Designing a small protein binder for ExbD

The starting design is a 71-residue minibinder that rests three helices and a loop against its target, the biopolymer transporter ExbD from Sphingomonadales.

Target sequence: MKKTIMPGFLFGSAALLTSCLREGQDAAQLVLNVKRDGGGCRVMLQGERVTSERLMEIGRQAKTRRAIVLHDKETPYKCIGGAVFTLQRAGINRVDVAVWDES

Starting binder sequence: DNNDFDEDADKFLKFLKKTYKRYVKKYGMGEKAALMAIIIRKIEKGENAGIDERLFELMLREVRFVVRENQ

Structure prediction before any mutation:
């Protein structure tokens, strides 16, 4: 055990960690993209669409307590509020909001 | 299925209104209460966030403890 940190073992361990790290290039925070979707809201977590229930589950299991919610200028306030509310209910207590328009 | 976050948005609005009333009763009208009222109005009107996210970000930072307190 103390002798066997092999490259192959790290690949195997990476597979276990990939469930939460592959999309998070900075594992220190959750990155959400929130957009209008017709009359509703689309929430993407690190490139994958999530439901509110899935986001709650991921947030509760996340090591970080920080998230950033990215939105564009056409994103309704309600969608941003819903995403933030879900994150905070999951225990993510440092939620920042920013416009994502390359600026 | 995409209405899932619409329900969360409605719950957020309901929660924010309840929290706003509690906050004003306990602390009076101040900066945090004013920010909550502004966001409540914008959500009720169906407004988009636009490109001026600084007001919304400031609001979320200022009411973050209120949301946490009332979970």
């Amino acid at each position: 055990m103390k002798k066997t940190i092999m490259p192959g073992f790290l690949f195997g361990s990476a597979a276990l960690l990939t469930s939460c790290l592959r999309e998070g290039q900075d594992a220190a925070q959750l990155v959400l993209n929130v957009k209008r979707d017709g009359g509703g809201c689309r929430v993407m977590l690190q490139g994958e669409r999530v439901t509110s229930e899935r986001l709650m589950e991921i947030g509760r299991q996340a090591k970080t307590r920080r998230a950033i919610v990215l939105h564009d200028k056409e994103t309704p306030y309600k969608c941003i509020g819903g995403a933030v509310f879900t994150l905070q209910r999951a225990g993510i207590n440092r939620v920042d909001v920013a416009v994502w328009d390359e600026s | 299925d995409n209405n899932d976050f619409d329900e969360d948005a409605d719950k957020f609005l309901k929660f924010l209104k309840k929290t706003y009333k509690r906050y004003v009763k306990k602390y009076g009208m101040g900066e945090k209460a004013a920010l909550m009222a502004i966001i409540i109005r914008k959500i009720e009107k169906g407004e988009n966030a636009g490109i001026d996210e600084r007001l919304f970000e400031l609001m979320l930072r200022e009411v973050r403890f209120v949301v946490r307190e009332n979970q």

The binder's first helix lays F5 against target V43, T51, S52 and L55, and F12 and F15 against target F85. Its second helix meets target Y77. The following loop forms backbone hydrogen bonds with target K73, T75 and Y77, and the third helix covers target I80, V84 and V97. All structures and binding changes described here come from computation, and none has been checked by measurement.

What does I39->M do in the binder's second helix? Predicted binding is essentially unchanged. Isoleucine and methionine both lie against target Y77, so either hydrophobic shape seems to serve beside this ring. The starting design remains the running best.

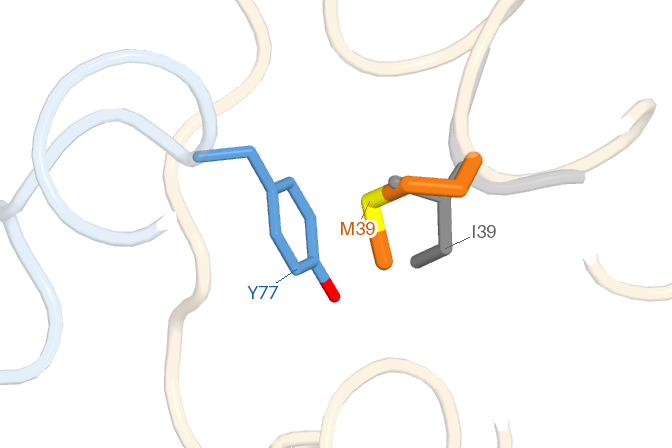
I39->M beside target Y77, with the old side chain in gray, the new one in orange and the target's residues in blue. Here and below, any dashes link polar atoms that lie close in one sampled model; the text follows the consensus of the predictions, so the two can differ.

How does the binder's loop respond to A49->P? Predicted binding is weaker, and the mutation is dropped. A49 touches target Y77 and shares a backbone hydrogen bond with target T75, whereas the proline design cannot be placed with confidence. Proline is bulkier, restricts the backbone and lacks an amide hydrogen, any of which could disturb this close fit.

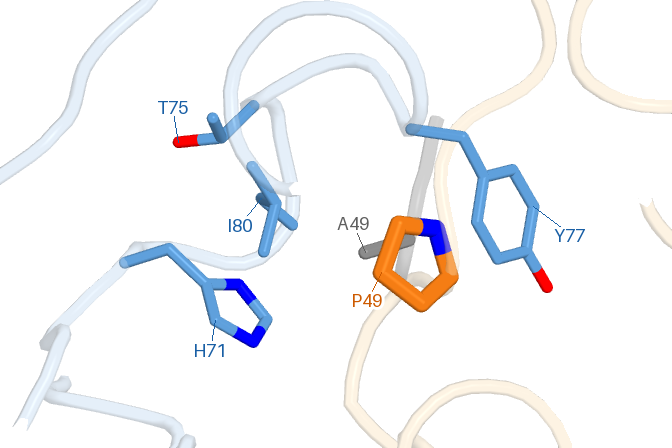
A49->P with target H71, T75, Y77 and I80.

What about F12->Y + A49->Q? The pair is computed to be unfavorable, yields no reliable pose and is set aside. Binder F12 normally lies on target G81 and F85, where an added hydroxyl may find no partner. Glutamine may crowd the loop, as proline might. Either mutation could be responsible.

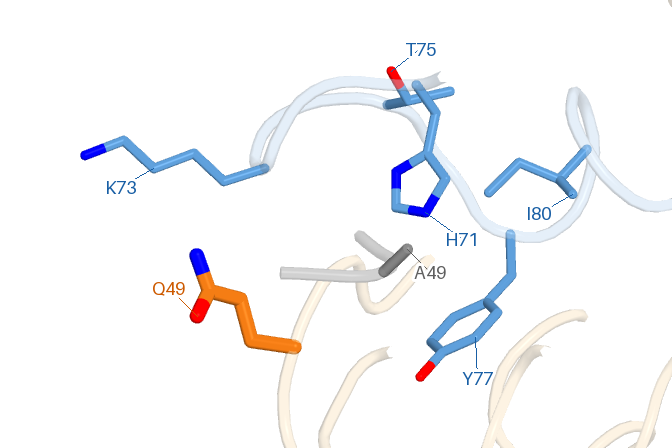
A49->Q, overlaid on the earlier design's pose, with target H71, K73, T75, Y77 and I80.

Where does K42->A + R61->D lead? Predicted affinity falls sharply, so neither is kept. Binder K42 rests on target Y77, and a lysine's long carbon chain can cover an aromatic ring in a way alanine cannot. Binder R61 has no lasting target contact, although aspartate could unsettle its helix. With the new pose uncertain, both explanations are tentative.

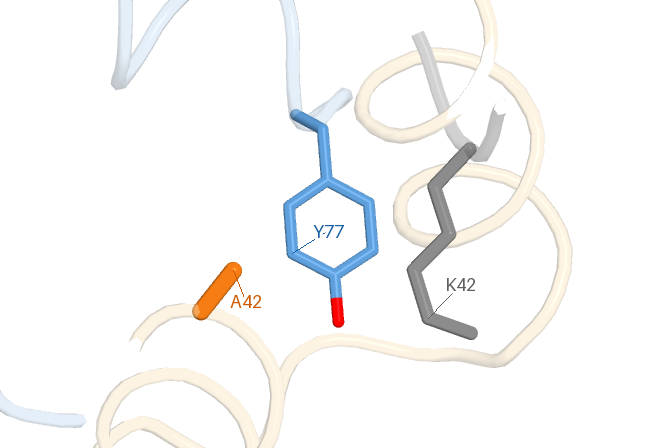
K42->A, overlaid on the earlier design's pose, with target Y77.

What follows from D8->E in the first helix? Predicted binding is stronger. The aspartate hydrogen-bonds to target S52 and T86. Glutamate, one carbon longer, keeps the bond to T86, lies against S52 and G82, and forms a salt bridge with target R89. Reaching that positive charge probably explains the gain, and this design becomes the running best.

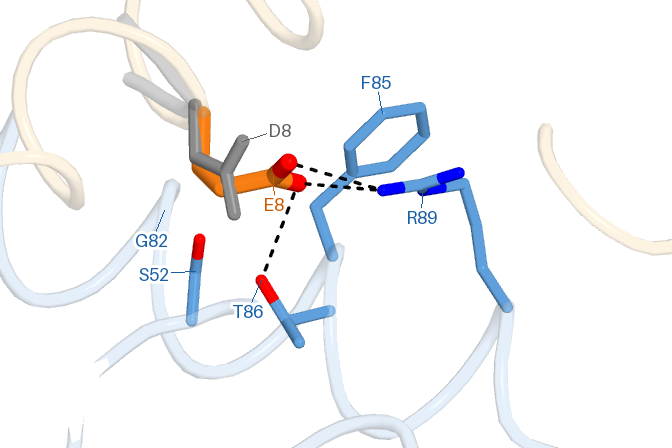
D8->E with target S52, G82, F85, T86 and R89.

How does F5->Q fare? Predicted affinity holds about level. The phenylalanine covers a broad patch that includes target C41, V43, L55 and A83. Glutamine covers less, but stays on C41, V43 and S52 and hydrogen-bonds to the backbone of target V50, which may make up for the lost packing. The running best retains F5.

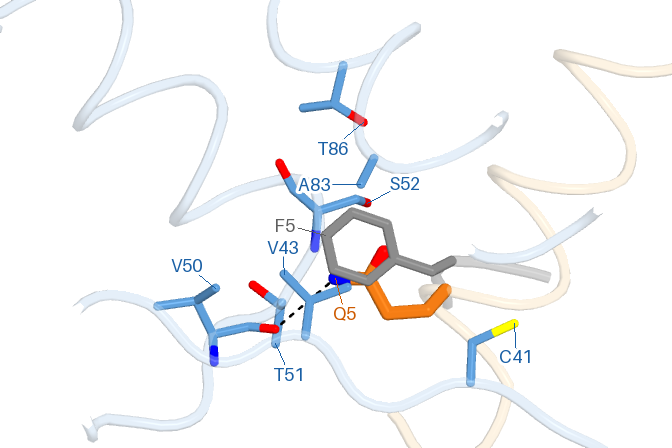
F5->Q with target C41, V43, V50, T51, S52, A83 and T86.

What happens with I43->A in the second helix? The mutation is computed to be unfavorable. Isoleucine sits against target Y77 and K78, while alanine only grazes Y77, and the salt bridge from binder D6 to target K78 also disappears. The position appears to need hydrophobic bulk, and I43 stays.

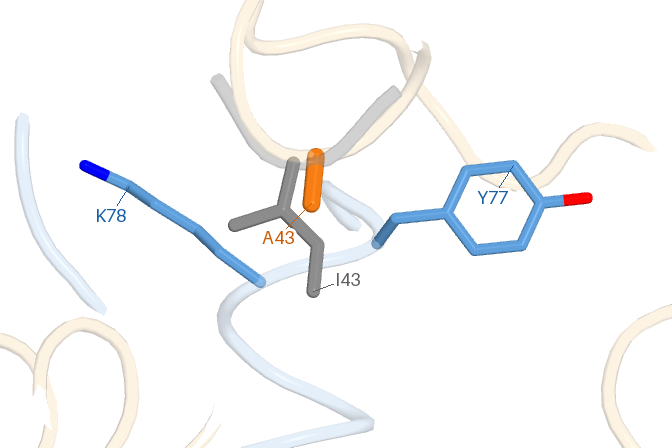
I43->A with target Y77 and K78.

What is the effect of R61->E in the third helix? Predicted binding hardly moves, and the running best stands. Neither side chain holds a contact with the target. Since a negative charge is tolerated here, suspicion for the earlier K42->A + R61->D result shifts toward K42->A, though aspartate suits a helix less well than glutamate does.

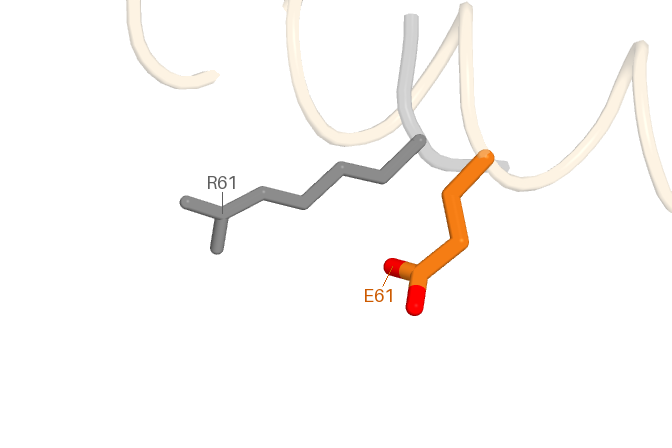
R61->E, with no target residue near enough to be drawn.

How does D4->S + E57->K turn out? Predicted affinity rises, and both mutations enter the running best. Binder S4 keeps the aspartate's hydrogen bond to the backbone of target S52 while giving up contact with target T51. Binder E57 has no steady partner, but lysine forms a salt bridge with target D96 and touches V97. Both changes remove negative charge near acidic target residues, which may help, but their shares cannot be separated.

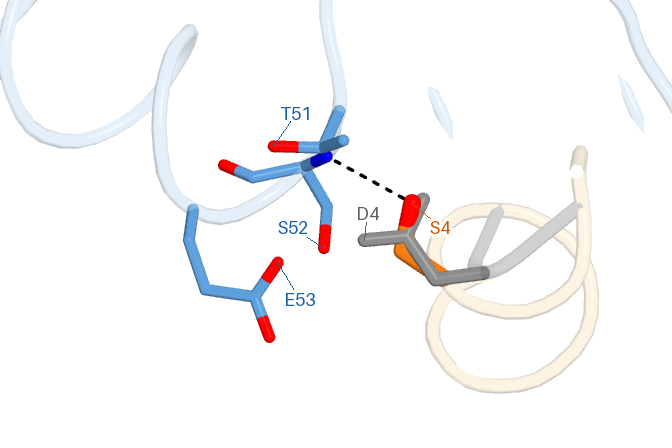
D4->S with target T51, S52 and E53.

What comes of F12->W + E47->L? Predicted binding is much weaker, with no dependable pose, and the pair is discarded. Tryptophan, like tyrosine earlier, may be too large for the spot on target G81 and F85. Binder E47 bonds to target Y77 through its backbone, which leucine could also do, but replacing its charge with a hydrophobic group might alter the loop. The cause is unresolved.

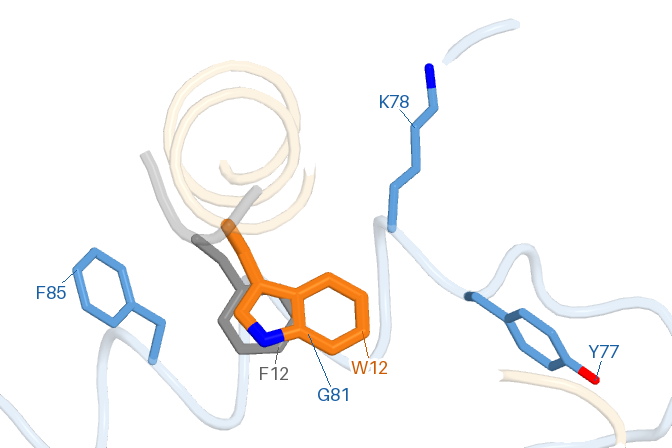
F12->W with target Y77, K78, G81 and F85.

What about S4->T + D6->Q in the first helix? Predicted affinity falls, and the running best is unchanged. Binder T4 loses serine's hydrogen bond and only brushes target S52. Binder Q6 touches target K78 but cannot keep the aspartate's salt bridge, and binder E8 loses its contacts with target S52 and T86. The helix may be less well seated, through either mutation or both.

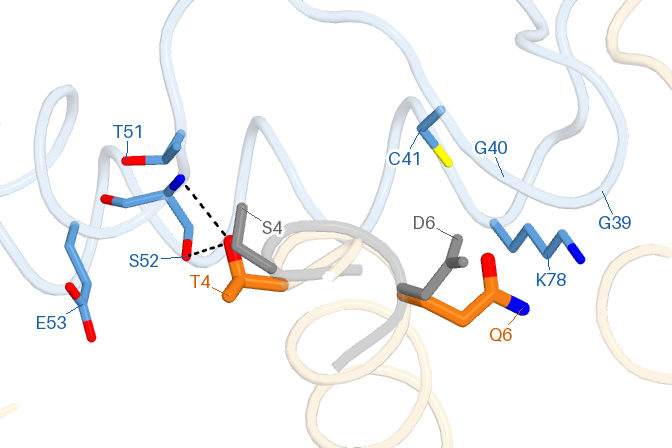
S4->T + D6->Q with target G39, G40, C41, T51, S52, E53 and K78.

What does F56->S do in the third helix? It is computed to be favorable and is carried forward. The phenylalanine lies on target Y77, I80 and G81, whereas serine hydrogen-bonds to target H71 and touches V97. Binder A49 and E53 also gain hydrogen bonds, to target Y77 and the backbone of target V99 respectively. Removing the ring may let the helix and loop settle into a better fit.

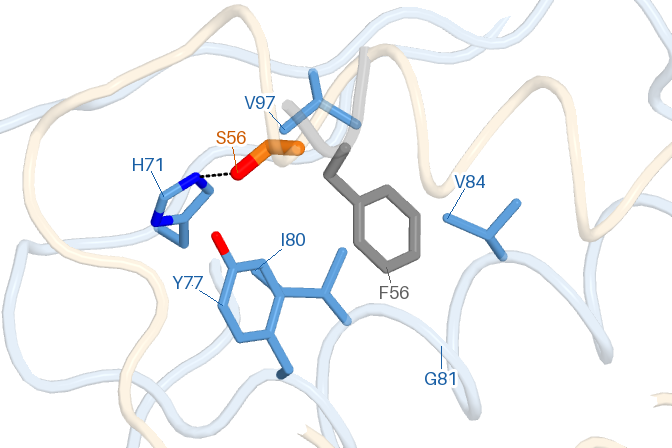
F56->S with target H71, Y77, I80, G81, V84 and V97.

How does the binder take K42->M + N48->M? Predicted affinity drops steeply, no trustworthy pose emerges, and neither mutation is kept. Binder N48 hydrogen-bonds to target R36 and lies along E74 and T75, a polar setting that methionine probably suits poorly. At binder position 42, methionine offers a long chain for target Y77 but lacks lysine's charge. Either loss could matter.

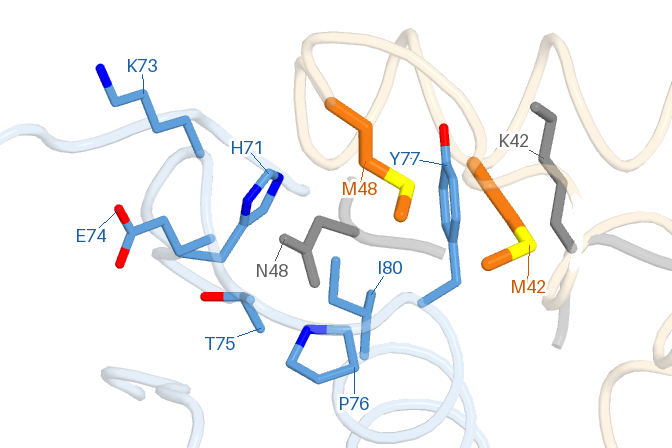
K42->M + N48->M, overlaid on the earlier design's pose, with target H71, K73, E74, T75, P76, Y77 and I80.

What happens at the binder's tip with D1->S? The computed effect is neutral. Aspartate touches target T51, and serine has no lasting contact. That contact at the end of the chain seems to contribute little, and the running best keeps D1.

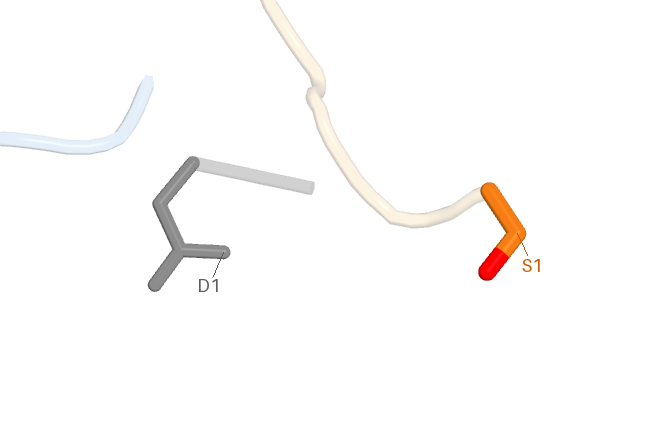
D1->S, with the old binder overlaid on the new pose and no target residue near enough to be drawn.

Where does K42->F + R64->E lead? The pair is computed to be strongly unfavorable, leaves the pose uncertain and is not adopted. Phenylalanine replaces the flexible binder lysine on target Y77 with a rigid ring. Binder R64 only skims target Q88, N93 and V95, so its contacts explain little. Each K42 replacement has come with a large predicted loss, which suggests lysine matters, but each has also come with a second mutation.

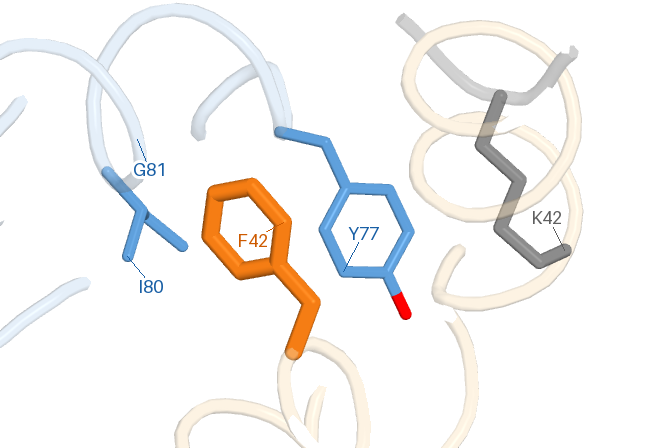
K42->F, overlaid on the earlier design's pose, with target Y77, I80 and G81.

What is the result of F5->V? Predicted binding is weaker, so F5 stays. Valine still touches target C41, V43 and S52 but no longer reaches T51, L55, A83 or T86. Binder S4 and E8 also lose hydrogen bonds, to target S52 and T86. Glutamine's earlier tolerance suggests that this site needs reach, with either broad packing or a compensating hydrogen bond, and valine supplies neither.

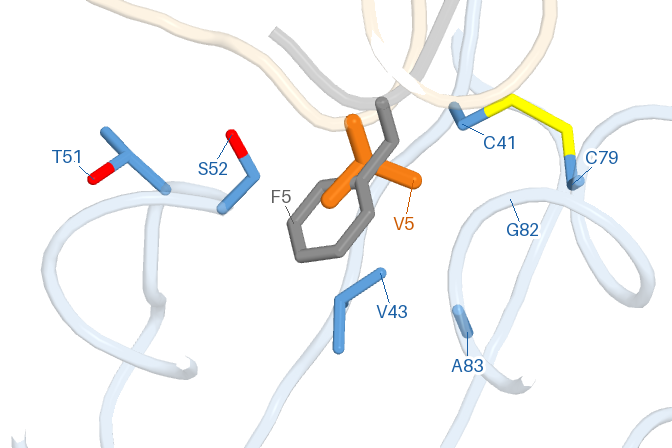
F5->V with target C41, V43, T51, S52, C79, G82 and A83.

How does D6->Q + K57->H fare? Predicted binding is much stronger, and this design becomes the running best. Binder Q6 trades the salt bridge with target K78 for a hydrogen bond to the backbone of target G39 and contact with G40, while binder D10 takes over the bridge. Binder H57 rests on target V97, giving up lysine's bonds to D96 and the V97 backbone. D6->Q also appeared in an unfavorable pair, where it made different contacts, so its value may depend on its surroundings. Neither mutation can claim the gain alone.

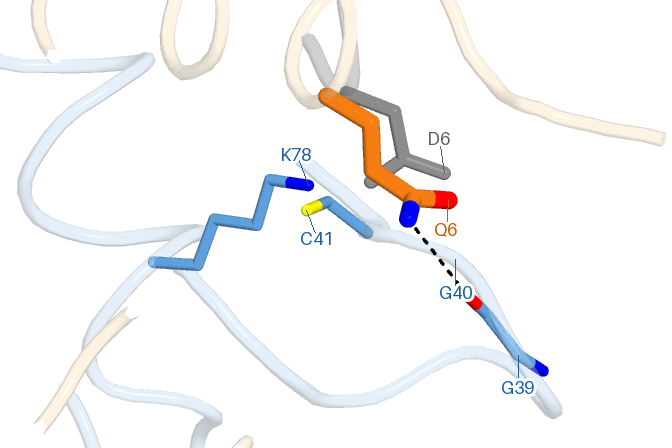
D6->Q with target G39, G40, C41 and K78.

That design is the best overall, with a confidently modelled interface and far stronger predicted binding than the start. Relative to the starting binder, it carries D4->S + D6->Q + D8->E + F56->S + E57->H.

Final binder sequence: DNNSFQEEADKFLKFLKKTYKRYVKKYGMGEKAALMAIIIRKIEKGENAGIDERLSHLMLREVRFVVRENQ

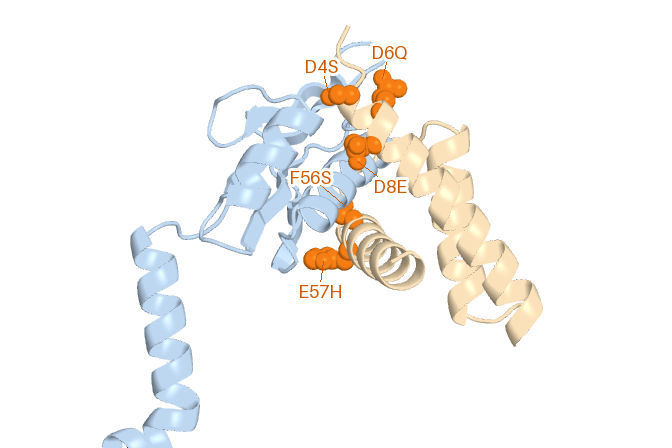
The whole final complex, with the target in pale blue, the binder in pale orange and the side chains that differ from the start as orange spheres.

The predictions favor a binder that covers the target's helix from Y77 to R89 and adds polar contacts around it. On the binder's first helix, they favor a far-reaching side chain such as F5 over target V43 and L55, glutamate at position 8 to reach target R89, and F12 and F15 retained on target F85. Around target Y77 and K78, they favor hydrophobic bulk at binder position 43, accept isoleucine or methionine at 39, and less certainly prefer lysine at 42. The binder's loop does best with N48 beside target R36 and a small A49 pairing its backbone with target T75.

On the binder's third helix, the predictions favor a small polar serine at 56 facing target H71, while M59, L60 and V63 provide hydrophobic cover around target I80 and V84. Binder S4, Q6 and H57 belong to the preferred combination, although each arrived in a pair. Binder positions 1 and 61 appear to matter little. The predictions argue against valine at binder position 5, alanine at 43 and proline at 49 and, on the weaker evidence of paired mutations, against threonine at 4, larger rings at 12 and hydrophobic replacements at 47 and 48.